# Designing a minibinder for a carrier domain

The target was a carrier domain-containing protein from Kibdelosporangium sp. MJ126-NF4.

Target sequence: MTDAELAELLLAVGVEPPANPELFDKSFDDLGIESLAQAELASRLDDRYGVDLEEWLEPETTPNEMRRQVAEKMKASTV

Starting binder: SLSMKEKLEIVAYVLAHVIPKMPNNEEIYEMLFELIDELEKDEKYREKGERARVVLKAQIERRKRKAREREEKELNN

Backbone model:
Amino acid sequence: MTDAELAELLLAVGVEPPANPELFDKSFDDLGIESLAQAELASRLDDRYGVDLEEWLEPETTPNEMRRQVAEKMKASTV
Amino acid sequence: SLSMKEKLEIVAYVLAHVIPKMPNNEEIYEMLFELIDELEKDEKYREKGERARVVLKAQIERRKRKAREREEKELNN
Repeated sequence: MTDAELAELLLAVGVEPPANPELFDKSFDDLGIESLAQAELASRLDDRYGVDLEEWLEPETTPNEMRRQVAEKMKASTV
Repeated sequence: SLSMKEKLEIVAYVLAHVIPKMPNNEEIYEMLFELIDELEKDEKYREKGERARVVLKAQIERRKRKAREREEKELNN
């Protein structure tokens, strides 16, 4: 998942993506990503990548942590 | 009585933190659909209600898929 794909996903759930990719290390809470958007992210990740992160996303989660989990779960699903 | 804001907060919390950690429960789904219906009738909350409905339907389908996978695994063991 590229920075552009991550930014596109955040925009799709109504969140203005950070102008600086280093801000992808800020928590969902710090970025103003509320519970509805978190649930939408999990749903969209399942639709797009076939991964189930609904139990893993929390207010403390960062976009980079989410991206890392997607990559790990996609590798597990291809085996 | 609950405001529309409070109803949205309940729906969002349950979708994000409760549904993922519980077994399939039709009574909770029915409650959420009723709250979502109310949100969709309010001009200020209509869009968020529509987003919540899409998420809930996806969560229900995901639960059904997991239940089918669990049954198949048990039959093959």

Nobody measured binding here; every structure and outcome was computed.

## The helical face and its acidic edge

We began with A58K, in the binder's helix 3, where alanine had grazed target S43. Per the model, binding moved neither up nor down. The lysine formed a salt bridge with target D47, perhaps too exposed to water to gain much. The starting design remained the incumbent, our best so far.

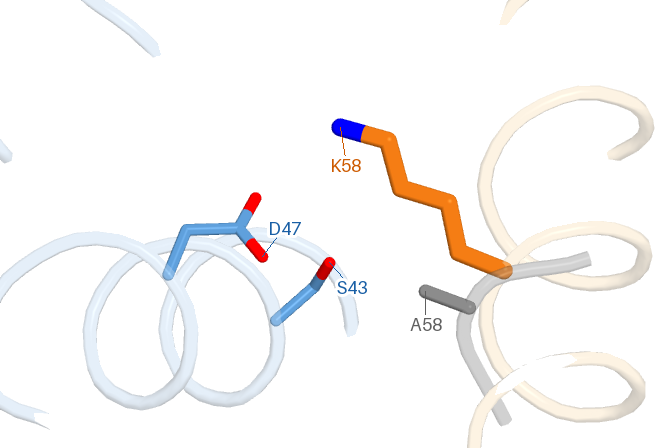
A58K near target S43 and D47, with the old side chain gray, the new one orange and target residues blue. Throughout, dashed lines are the polar contacts of just the one model drawn; the text follows the consensus of the predictions, so the two can differ.

Next came P20A+A52R+R63E. In helix 1, P20 had rested against target E54 and E55; in helix 3, A52 had brushed target L36 and R63 had paired with target E54. Binding was expected to fall sharply relative to the incumbent. The model found no reliable placement. Putting glutamate opposite glutamate was one plausible cause.

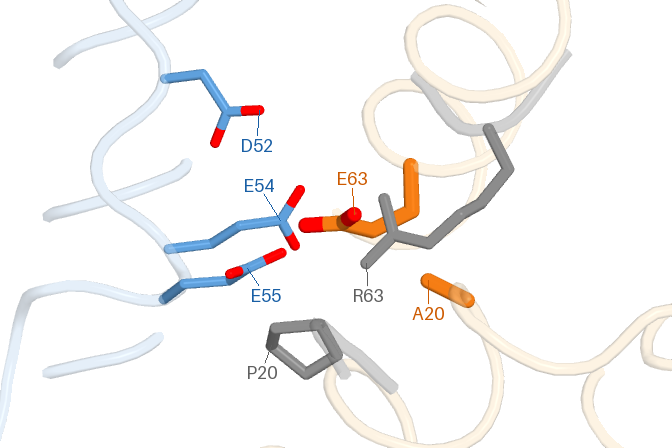
P20A and R63E, overlaid on the incumbent's pose, with target D52, E54 and E55.

A12V+L15V+A16E altered helix 1, where A12 had sat against target S35 and L36, L15 had skimmed target L36 and A39, and A16 had met target S35. The mutant seemed to lose much of its predicted affinity. Its docking was uncertain. Valine suits helices poorly, and the acidic target may have repelled the glutamate.

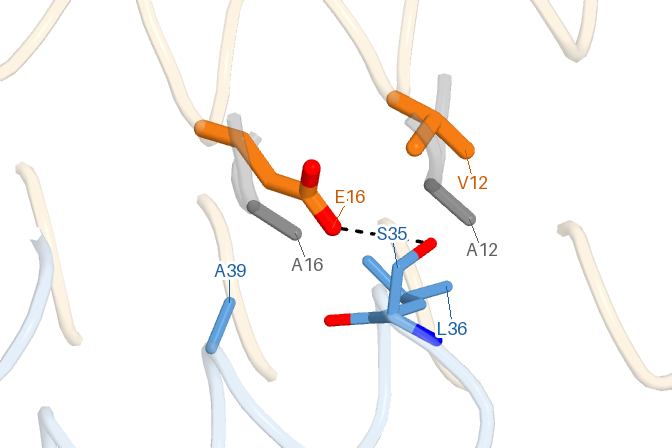
A16E and A12V beside target S35, L36 and A39.

A12V+A52V replaced alanines on both helices, the first nestled against target S35 and L36, the second just reaching L36. Modelled binding dropped steeply, and no convincing complex emerged. Branched side chains may have crowded that leucine, though either change could have been responsible.

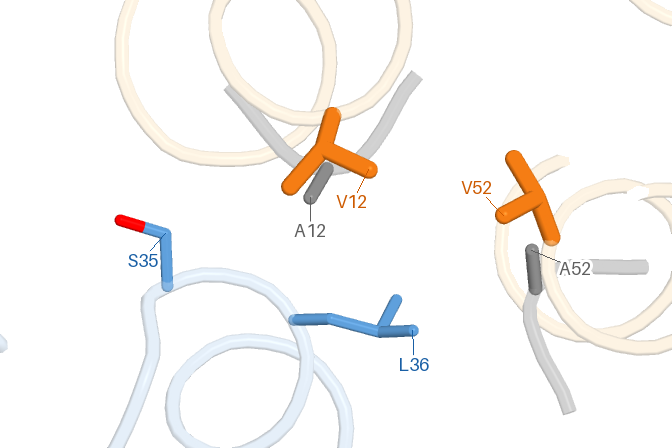
A12V and A52V with target S35 and L36.

In R51H+V55I+R63F, the old R51 had hydrogen-bonded to the backbone of target V13, leaned on target L36 and formed a salt bridge with target E40. V55 had covered target A39 and E40, and R63 had paired with target E54. Binding was expected to decrease greatly. The pose was unresolved, possibly because neither replacement for arginine offered its long, charged reach.

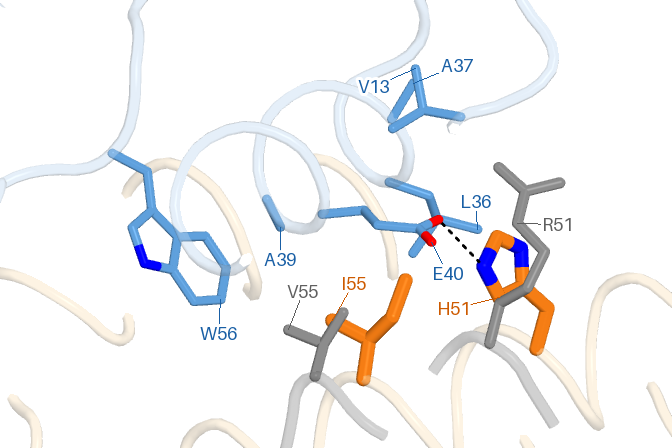
R51H and V55I among target V13, L36, A37, A39, E40 and W56.

A52V+V55I+K66N changed the residues facing target L36 and target A39 and E40, along with a lysine that had bridged target D52 and E54. The combination seemed to diminish predicted affinity severely. With no dependable structure, we could only suspect added bulk, the missing charge, or both.

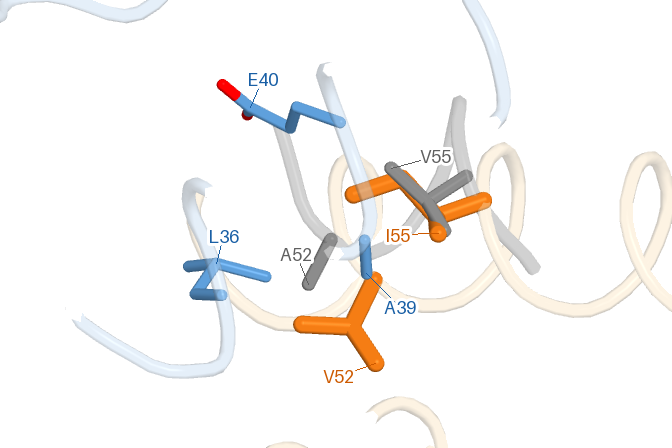
V55I and A52V opposite target L36, A39 and E40.

## From target S35 to the loop around E54

A16K replaced an alanine that had touched only target S35. Per the model, binding moved upward. The lysine lay along target S35, Q38 and L57 and hydrogen-bonded to the backbone of target E54 and L57. Binder K21 also reached target E55, while R51 slipped off target L36. Lysine's length probably let it pack and still deliver its amine to backbone carbonyls. This became the incumbent.

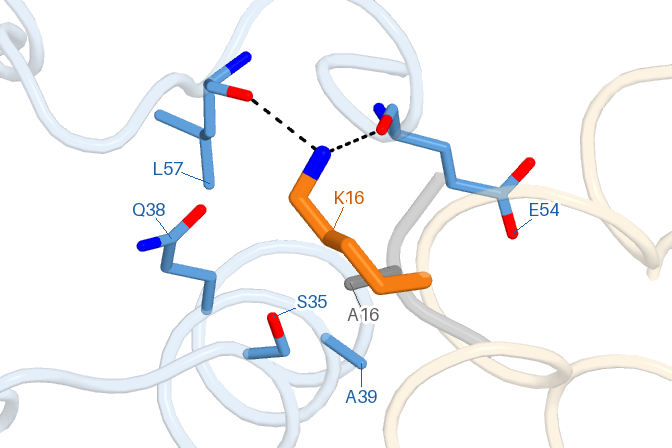
A16K with target S35, Q38, A39, E54 and L57.

Then came A58K+R62K. A58 had lain lightly against target S43, and R62 had formed salt bridges with target D46 and E54. Binding was expected to increase. K58 paired with target D47, while K62 kept the arginine's partners and added target D52. Since A58K alone had been neutral in the starting design, a better fit of K62 among the acids was plausible, but unproven. Both changes were carried forward.

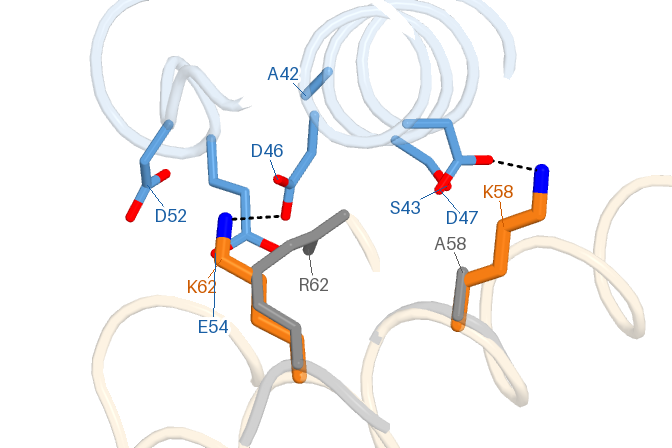
R62K and A58K facing target S43, D46, D47, D52 and E54.

## Target E34 and the acidic cluster

L8Y changed a helix 1 leucine that had scarcely reached target L36. It seemed to leave predicted affinity intact. Tyrosine packed against target E34 and L36 and hydrogen-bonded to E34, but binder P20 lost target E55, perhaps offsetting the gain. We kept the incumbent.

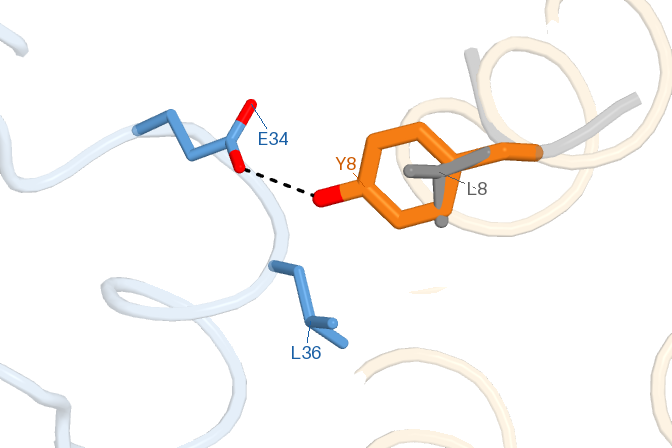
L8Y beside target E34 and L36.

In H17N+K62R, the histidine had grazed target S35 and the lysine had engaged target D46, D52 and E54. Modelled binding moved downward. N17 made no lasting contact. Arginine kept the salt bridges but no longer packed against target E54, and binder P20 lost target E55. This fitted a preference for lysine, although H17N confounded the comparison.

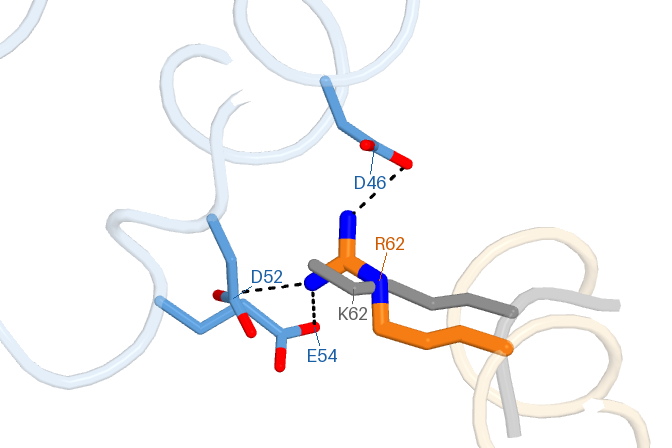
K62R with target D46, D52 and E54.

L8Y+H17N+N77Q changed the light contacts with target L36 and S35, plus the binder's last residue, which had no steady partner. Binding was expected to increase. Y8 again engaged target E34 and L36, while N17 and Q77 stayed free. Binder K48 gained a salt bridge with target E34 and R51 regained target L36, though P20 lost target E55. Those gains may have helped, but L8Y alone had been neutral, so no single change earned the credit. This mutant became the incumbent.

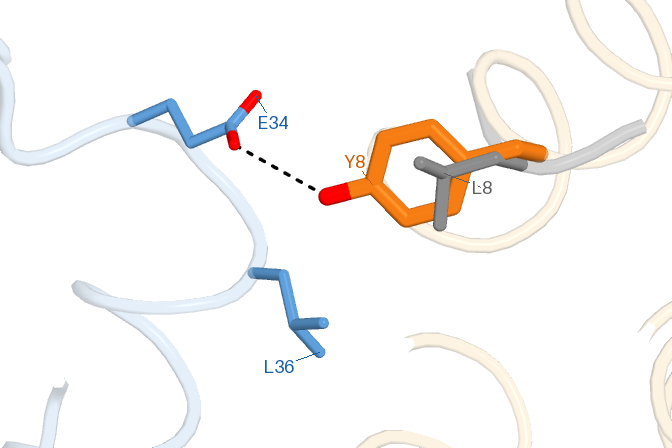
L8Y opposite target E34 and L36.

## Around target L36 and E40, and out to E54

R51W+K62D replaced an arginine lying on target L36 and paired with target E40, and the lysine amid target D46, D52 and E54. Predicted affinity seemed to collapse, and the binder could not be placed with confidence. Tryptophan could not supply a salt bridge, and aspartate probably repelled the acids.

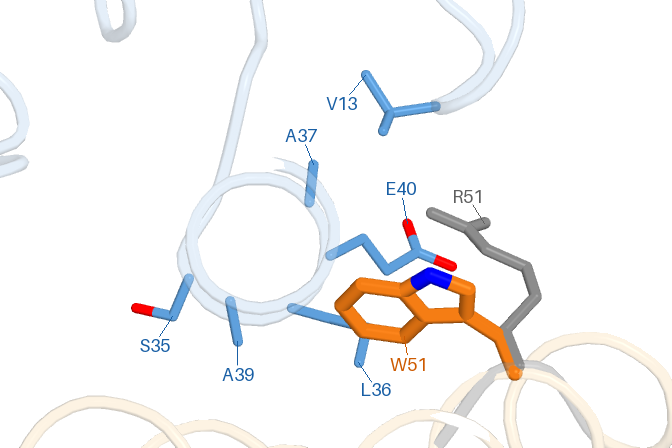
R51W, overlaid on the incumbent's pose, near target V13, L36 and E40.

In K16N+A52L+K58R, K16 had spanned target S35, Q38 and L57, A52 had bordered target L36, and K58 had paired with target D47. Per the model, binding moved far downward. No trustworthy pose remained. Asparagine may have been too short to reach target L57, or leucine too large beside target L36.

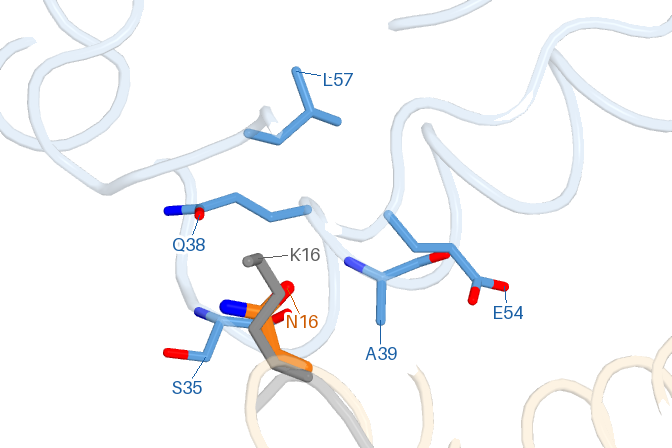
K16N with target S35, Q38, E54 and L57.

L15Y enlarged a residue that had only skimmed target L36 and A39. Binding was expected to decrease sharply. The tyrosine packed against both and hydrogen-bonded to target E54, and binder V11 and R51 found new contacts. However, K16 lost its packing with target Q38 and L57, and P20 left target E54. The ring apparently displaced more valuable interactions than it made.

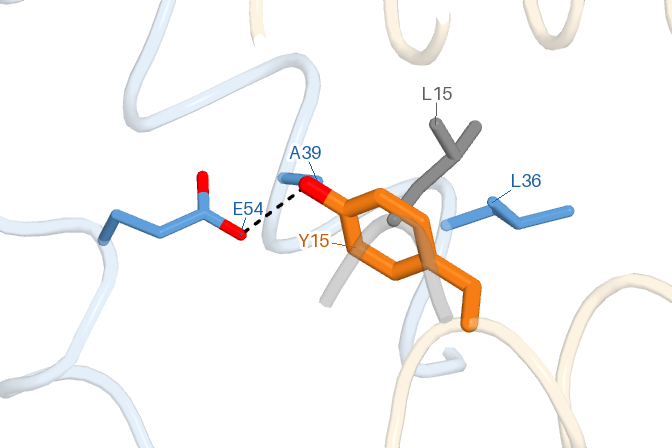
L15Y near target L36, A39 and E54.

A12L+P20V+K62F replaced the alanine on target L36, the proline on target E54 and the lysine in the target's acidic cluster. It seemed to cut predicted affinity heavily. The complex was poorly defined; losing the charge at 62 and crowding position 12 were both reasonable suspects.

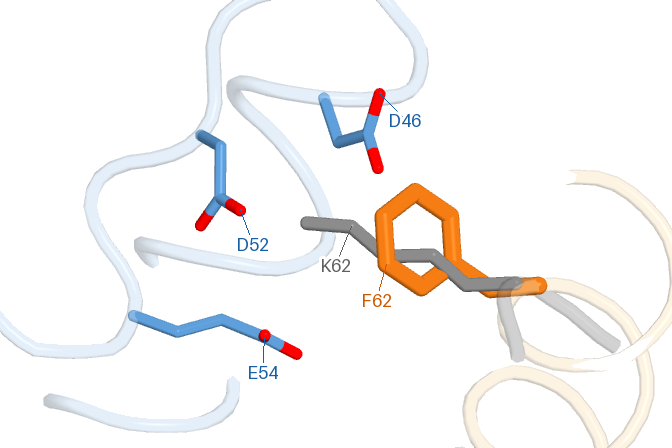
K62F, overlaid on the incumbent's pose, with target D46, D52 and E54.

A12N changed only that alanine against target L36. Modelled binding moved downward. Asparagine touched target S35 and hydrogen-bonded to the backbone of L36. Binder A52 now packed against that leucine, but R51 no longer did. Like the earlier mutants at 12, this suggested little room for anything beyond a methyl group.

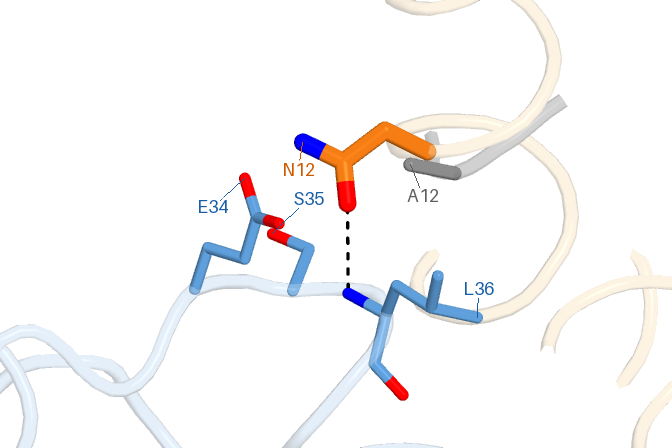
A12N with target E34, S35 and L36.

## Helix 3 and the target's carboxylates

In P20A+V55F+K62Y, proline had contacted target E54, valine target A39 and E40, and lysine target D46, D52 and E54. Binding was expected to fall a long way. The model settled on no clear arrangement. Phenylalanine may have overfilled the valine's space, and tyrosine offered the acids no positive charge.

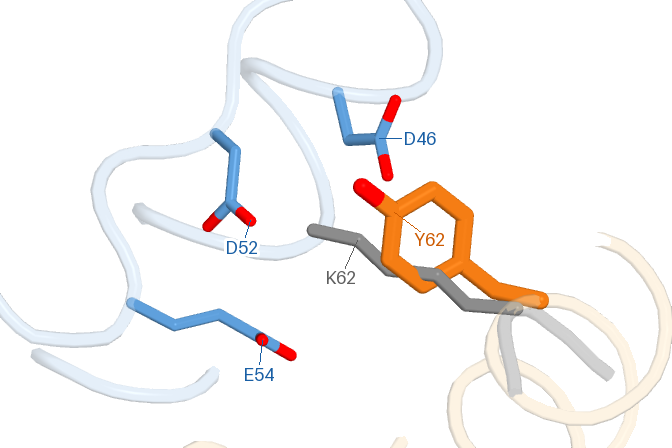
K62Y, overlaid on the incumbent's pose, facing target D46, D52 and E54.

R63E+R65L replaced one arginine paired with target E54 and another by then only grazing target D46. The pair seemed to diminish predicted affinity greatly. Neither new residue held on to the target. Binder P20 regained target E55, but K21, R51 and K62 lost packing with target E55, L36 and E54, respectively. Removing positive charge and adding negative charge probably loosened the wider interface.

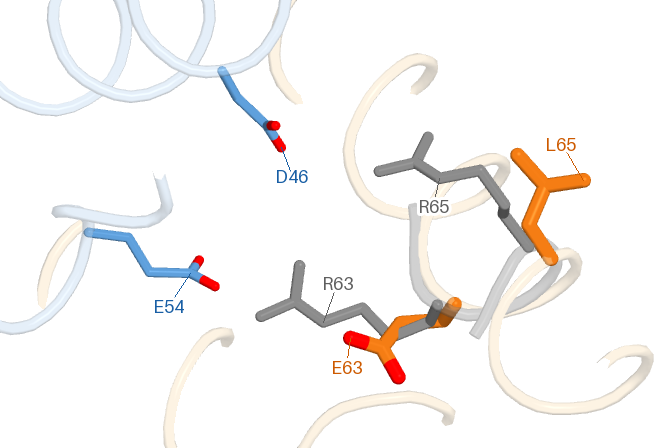
R63E and R65L opposite target D46 and E54.

A12H+R51N+K58A changed the alanine on target L36, the arginine on target L36 and E40, and the lysine paired with target D47. Per the model, binding moved steeply downward. No credible pose was found, plausibly because added bulk at 12 coincided with the loss of charged partners for the target's acids.

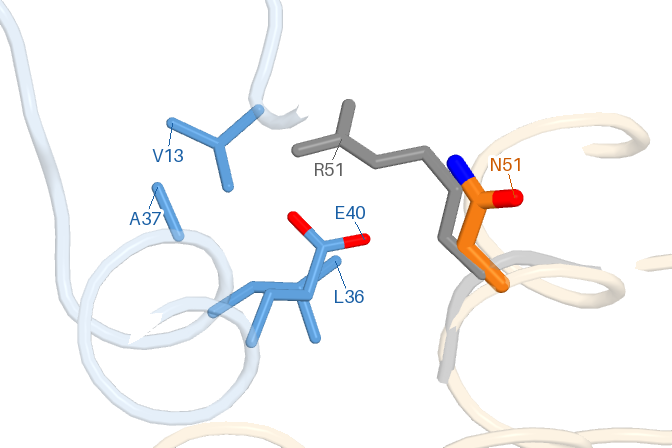
R51N, overlaid on the incumbent's pose, with target V13, L36, A37 and E40.

## The whole interface

The best design carried L8Y+A16K+H17N+A58K+R62K+N77Q. It had a confidently modelled interface and was predicted to bind far better than the start.

Final binder: SLSMKEKYEIVAYVLKNVIPKMPNNEEIYEMLFELIDELEKDEKYREKGERARVVLKKQIEKRKRKAREREEKELNQ

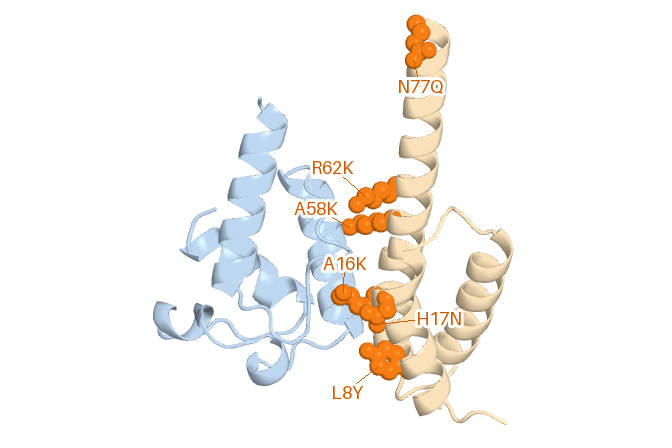
The final complex, with the target pale blue, the binder pale orange and the changed side chains as orange spheres.

For this target, the predictions favored long, positively charged side chains along helix 3. Binder K48 met target E34, R51 met target E40, and K58 met target D47. Binder K62 sat among target D46, D52 and E54, with R63 and K66 reinforcing that cluster. On helix 1, the clearest single gain was lysine at 16, reaching the backbone of target L57. Binder P20 and K21 rested on target E54 and E55, and Y8 engaged target E34, though it brought no gain alone.

Around target L36 and A39, the predictions favored a close fit without extra bulk: alanine at binder position 12 and leucine rather than tyrosine at 15. Keeping binder A52 and V55 also looked prudent, although these were only ever changed in combinations. With the same caveat, the predictions argued against facing the target's carboxylates with acids, or trading the basic residues there for neutral ones. A new hydrogen bond was no guarantee of better predicted binding, especially when it came at the cost of neighbouring contacts.